A binder to this site on the 4-vinyl reductase 4VR domain-containing protein of Candidatus Acetothermia bacterium faces a mixed, largely helical surface, where aliphatic and aromatic side chains lie among acidic ones. The problem is to bury nonpolar groups without depriving charged ones of water or a partner. All structures and binding outcomes here are computed, and none has been tested experimentally.

Target sequence: MPAIVFRKEAMMSERVHSDDNLSCEVRVEEYLDIKEMIDEFGQPAYPAVRKYYFSCGYESGYDLLLALLKEGAISRERIVEDPPGSLLLLLQEFFTRRGGNQPVFERDNDTVYFKTENNVYCPSPIAQKQTGVQHRDVCAIHKRAFMEGVAKVLEEFVPGVEIQYSNMSSRTTDPQADCVEAFHVVYPW

Starting minibinder, 93 residues: QKLREIKLDMARKVFEKILRRGSRLMKSSSERGINKEPVVDFLEDLLDIAYDKIIKKVRDDDDDDDDSDDVEEEIEKLYEATKKRIQKFLKRN

The binder meets the target through its first two helices and their connecting loop. Each design mutates the incumbent, the best binder so far, and is compared with it. Mutated residues always belong to the binder.

The first design combines D45->R and I49->W in helix 2, where D45 forms a salt bridge with target K51 and I49 rests on target F41 and P44. What follows for predicted binding is severe impairment. No reliable pose emerges. Arginine may repel K51 and tryptophan may be too bulky, but the two effects cannot be separated.

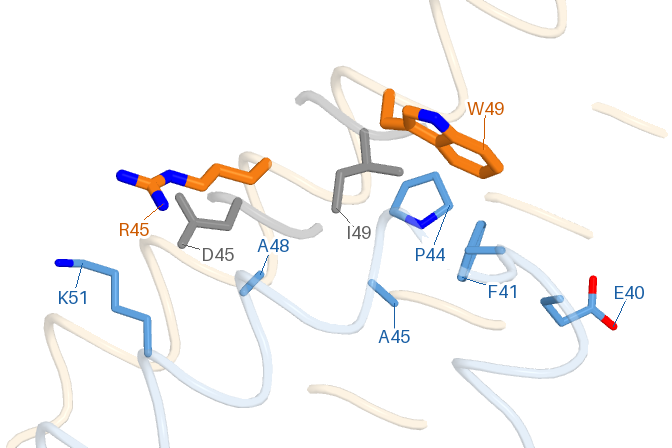
D45->R and I49->W near target F41, P44 and K51, with old side chains gray, new ones orange and target residues blue. Throughout, dashed lines are the polar contacts of just the one model drawn; the text follows the consensus of the predictions, so the two can differ.

The next design pairs L46->D with A50->S in helix 2. Both original residues touch target F41, and L46 also touches target M37. This variant is predicted to bind far more weakly than the incumbent, and it cannot be placed with confidence. Both mutations bring polarity to a nonpolar patch, where burying a carboxylate should be especially costly.

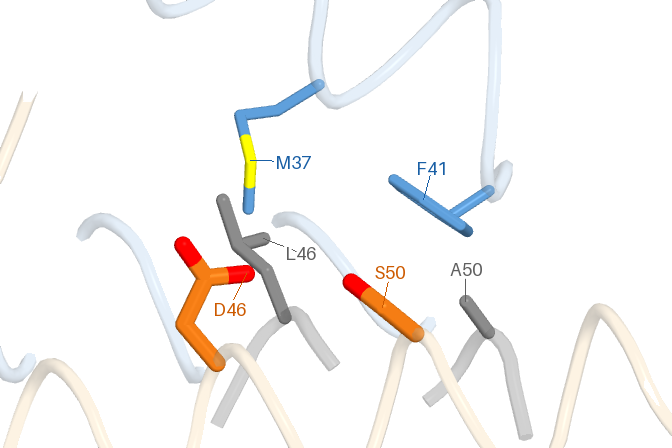
L46->D and A50->S beside target M37 and F41.

P38->L replaces a proline early in helix 2 that lies against target Y52, S55 and E59. For modelled binding, the mutation is beneficial, and this design becomes the incumbent. L38 keeps S55 and E59 and reaches target C56, while binder V39 takes up contact with Y52. The longer side chain plausibly fills this spot better, outweighing a lost backbone hydrogen bond from binder N35 to E59.

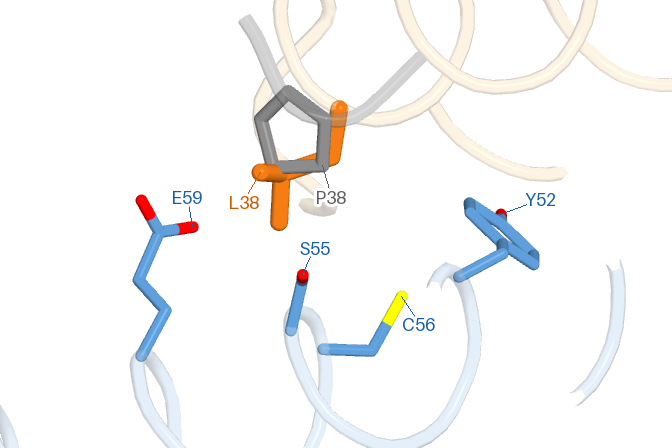
P38->L with target Y52, S55, C56 and E59.

F42->N alters a helix 2 residue that sits among target I34, A48, V49 and Y52. With this mutation, predicted affinity falls sharply. Asparagine still touches Y52 and hydrogen-bonds to the A48 backbone, but loses I34 and V49; binder S29 and V39 also let go of Y52. One hydrogen bond apparently cannot replace a buried aromatic ring.

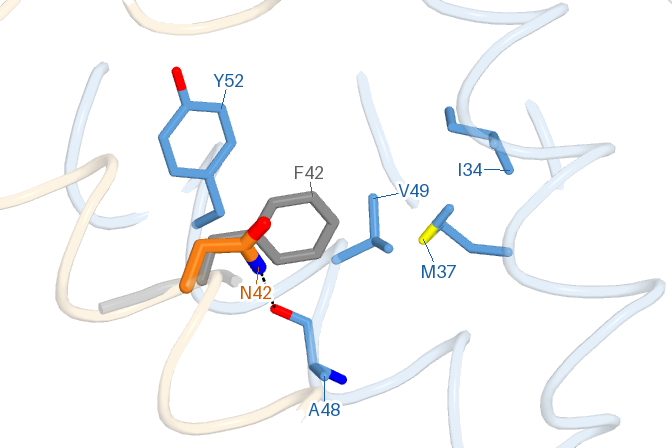
F42->N among target I34, A48, V49 and Y52.

L25->M changes a helix 1 leucine that contacts target E30 and I34. By prediction it is a wash, and the leucine stays. Methionine leans on target Y52 instead, and the hydrogen bond from binder S29 to Y52 disappears. One flexible nonpolar contact seems to substitute for another.

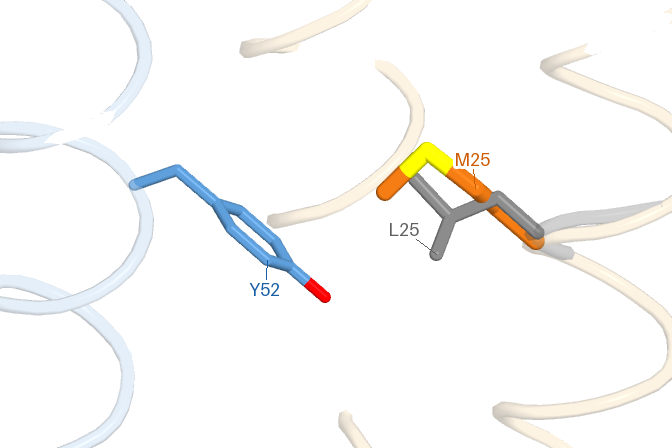
L25->M beside target Y52, with the old binder laid onto the new pose.

The binder is next changed by R21->Q, in helix 1, where arginine pairs with target D33 and E36 and lies against target M37. The computed result is no net effect. Glutamine gives up the salt bridges but touches E36 and hydrogen-bonds to it, suggesting that a fairly long polar side chain suffices.

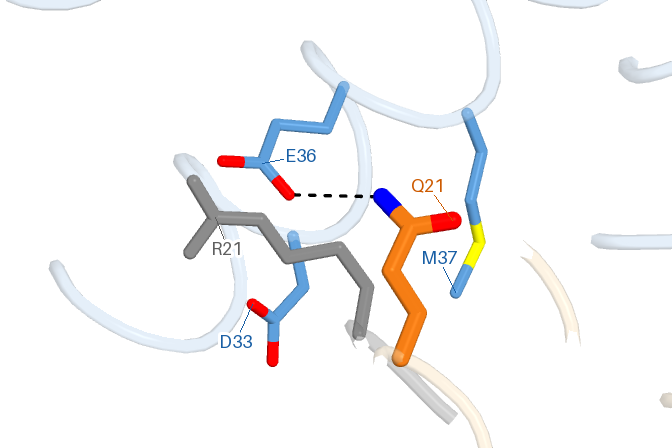
R21->Q with target D33, E36 and M37.

K7->H and R32->E both fall in helix 1. K7 has no persistent target contact, whereas R32 bridges to target E30, lies against the like-charged target R27 and hydrogen-bonds to the backbone of target L22 and E25. Predicted binding is weaker than the incumbent's. H7 also makes no steady contact, while E32 loses the arginine's interactions and puts a negative charge near E30. That is the likelier cause, although it is not isolated.

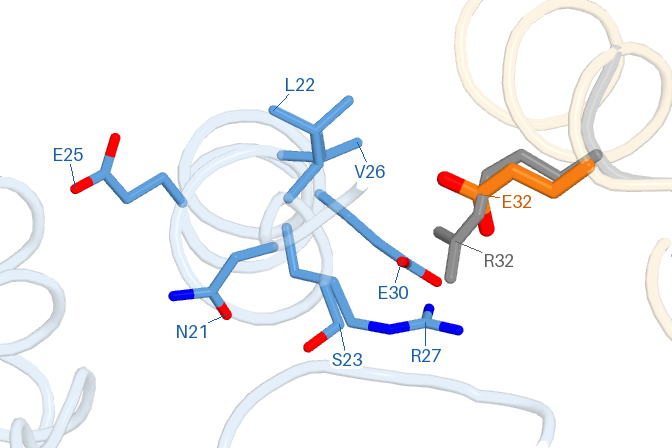
R32->E near target L22, E25, R27 and E30.

Another helix 1 design joins G22->E and S29->H. G22 only grazes target M37, and S29 hydrogen-bonds to target Y52. For modelled binding, the pair is neutral and is not kept. E22 finds no lasting partner, and H29 lies against target Y52 and Y53. This ring packing may offset the lost hydrogen bond and a few contacts shed elsewhere.

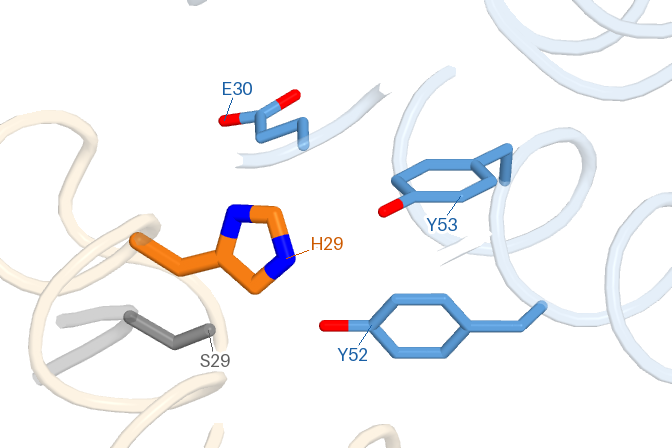
S29->H with target E30, Y52 and Y53.

R21->I and L46->K replace the arginine bridging target D33 and E36 and the leucine on target M37 and F41. With both, affinity is expected to drop steeply. The model finds no dependable pose. Position 46 again receives a charge, now of opposite sign, which suggests a need for nonpolar character, though I21 may contribute.

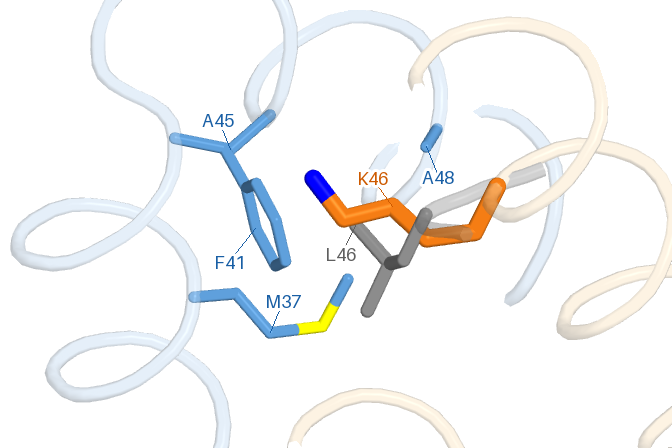
L46->K near target M37, F41, A45 and A48.

L46->H changes only that leucine on target M37 and F41. It is likely a major setback for binding. Histidine retains M37 but loses F41, and a new salt bridge from binder R21 to target E40 does not compensate. Position 46 thus appears to reject polar groups even without a full charge.

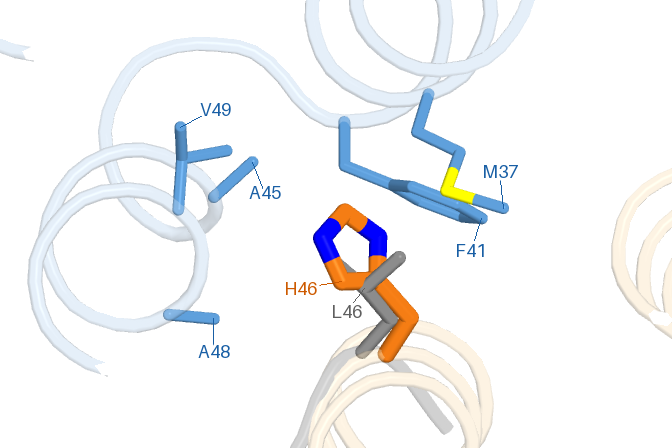
L46->H near target M37, F41, A45, A48 and V49.

The binder next takes I49->V and K53->Y in helix 2. I49 touches target F41 and P44, and K53 hydrogen-bonds to the backbone of target E40. What follows for predicted binding is enhancement, and both mutations join L38 in the new incumbent. V49 adds target A45, and Y53 settles on F41. Binder I18 shifts from F41 to target M37, and binder L46 reaches target I38. Closer nonpolar packing may outweigh the salt bridges lost by binder K17 and R21 to target E40 and E36, but neither mutation can be credited alone.

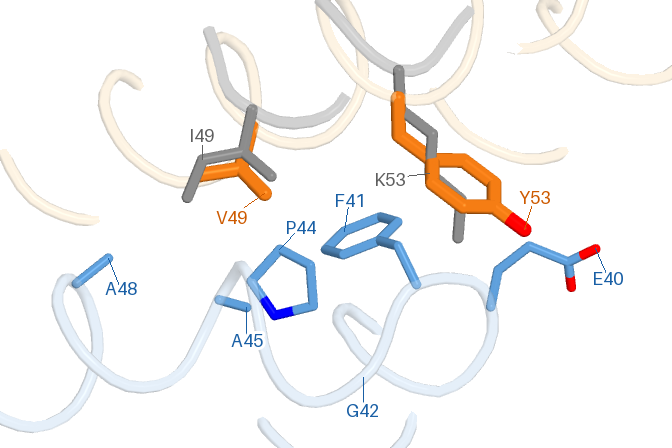
I49->V and K53->Y with target E40, F41, P44 and A45.

R21->V is combined with R32->H. R21 now bridges to target D33 and touches target E36 and M37, while R32 bridges to target E30 beside target R27. This variant's computed binding is weaker than the incumbent's. Valine touches D33 and M37 but cannot pair with an acid, and histidine trades the E30 bridge for a hydrogen bond to R27. Either lost charge could matter, despite new salt bridges from binder K17 and R24.

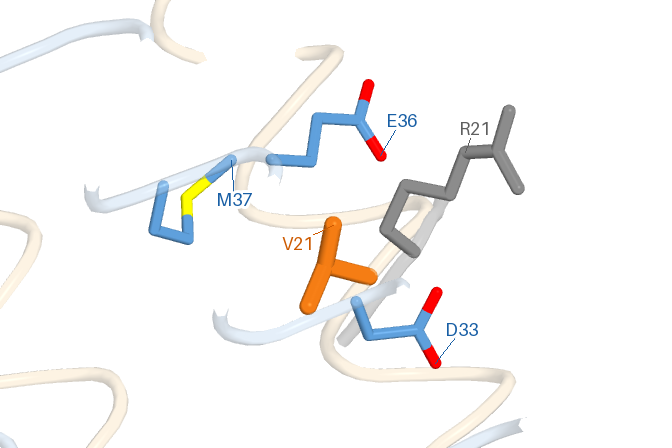
R21->V with target D33, E36 and M37, the old binder laid onto the new pose.

R32->H alone replaces the arginine next to target R27 and E30. For predicted binding, it is neutral, and R32 remains. Histidine again contacts and hydrogen-bonds to R27, perhaps balancing the lost salt bridge by relieving repulsion between the arginines. This points to R21->V as the main liability in the preceding design.

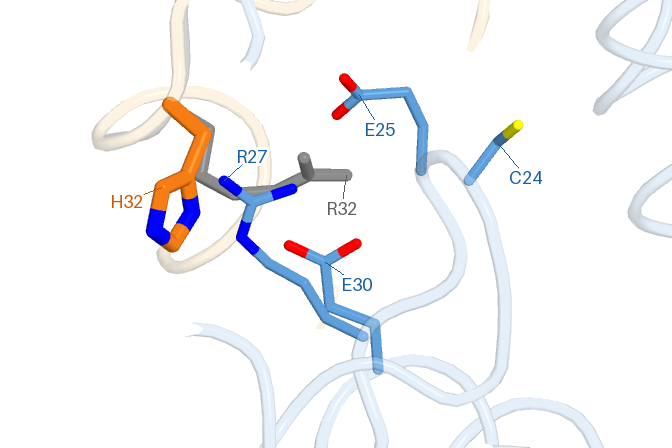
R32->H with target C24, E25, R27 and E30.

V49->A trims the side chain resting on target F41, P44 and A45. Affinity will probably stay put, according to the model, and valine is retained. Alanine only brushes these residues, and binder S29 loses its hydrogen bond to target Y52. Extensive packing at position 49 therefore seems dispensable in this incumbent.

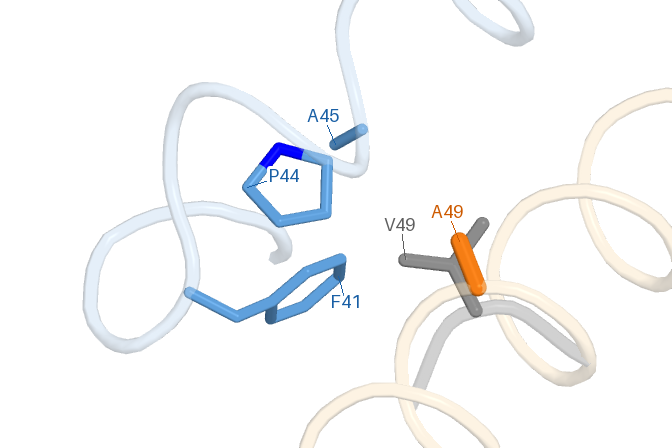
V49->A with target F41, P44 and A45.

I18->L and D45->E affect the helix 1 contact with target M37 and the helix 2 salt bridge to target K51. Together they are a predicted setback. E45 preserves the bridge, but L18 has no steady contact and binder L46 loses target I38. Binder K17 and R21 regain their bridges to target E40 and E36, so looser nonpolar packing is the more plausible, though unproven, explanation.

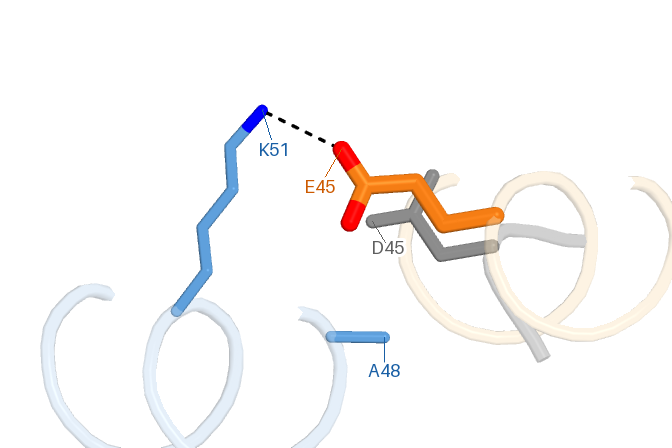
D45->E with target A48 and K51.

The binder is then changed by F42->A, removing the ring held among target I34, A48, V49 and Y52. The predicted consequence is severe impairment of binding, with no trustworthy pose. Since alanine is nonpolar yet fares poorly, as asparagine does, the position probably needs bulk to fill its pocket.

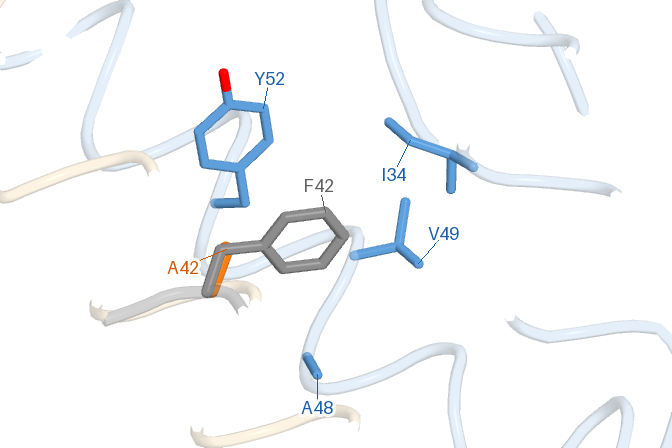
F42->A among target I34, A48, V49 and Y52, with the variant laid onto the earlier design's pose.

V39->P replaces a valine that touches target Y52. Modelled binding is on par with the incumbent's, which stands. Proline keeps the contact, and binder L38 now reaches Y52 too. The substitution is probably tolerated because it lies near the start of helix 2, where a backbone NH is less needed.

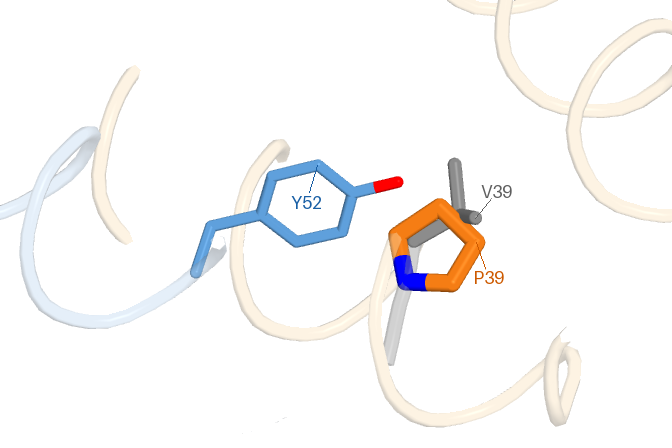
V39->P beside target Y52.

I18->L is paired with L25->V, changing the helix 1 residues on target M37 and E30, respectively. For predicted binding, the pair is detrimental. L18 keeps M37 here, but V25 scarcely reaches the target and binder S28 loses its hydrogen bond to E30. As in the other design with I18->L, binder L46 leaves target I38. Leucine at 18 may disturb the packing, and valine at 25 may be too short; neither is tested alone.

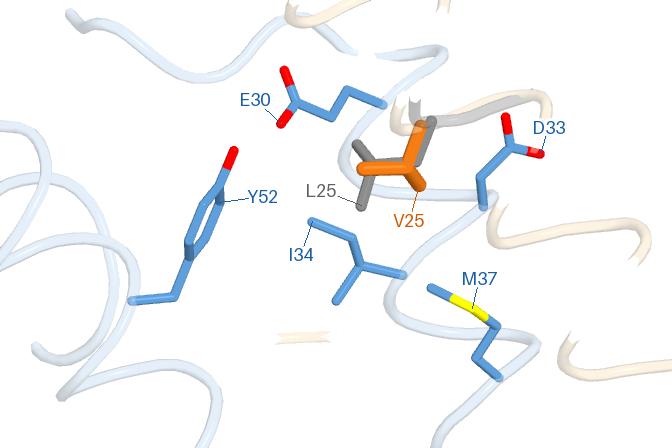
L25->V near target E30, D33, I34, M37 and Y52.

The best design overall carries P38->L, I49->V and K53->Y. Its modelled interface is confident, and it is predicted to bind far better than the starting binder.

Final sequence: QKLREIKLDMARKVFEKILRRGSRLMKSSSERGINKELVVDFLEDLLDVAYDYIIKKVRDDDDDDDDSDDVEEEIEKLYEATKKRIQKFLKRN

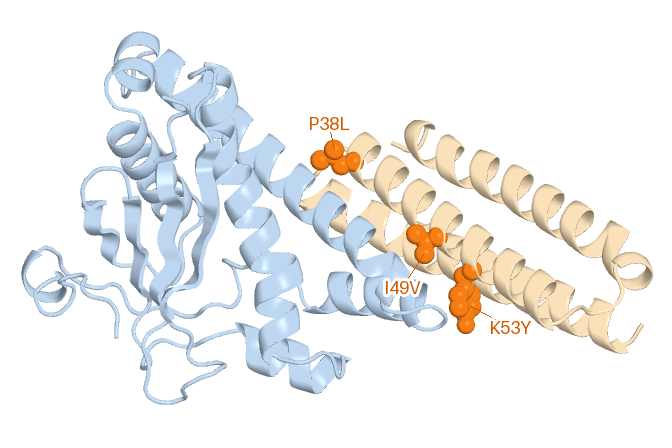
The final complex, with the target pale blue, the binder pale orange and side chains that differ from the start as orange spheres.

The predictions favor a nonpolar core on helix 2. Binder position 42 needs a large hydrophobic side chain such as phenylalanine among target I34, A48, V49 and Y52, and position 46 an aliphatic one such as leucine on target M37 and I38. Leucine is preferred to proline at 38, beside target C56, and valine at 49 with tyrosine at 53 is favored around target F41. On helix 1, the models support arginine or glutamine at 21, arginine or histidine at 32, and leucine or methionine at 25. They argue most strongly against shrinking position 42 or making 42 or 46 polar. On the less certain evidence of paired mutations, they also disfavor valine at 21, glutamate at 32, leucine at 18, and arginine at 45 combined with tryptophan at 49.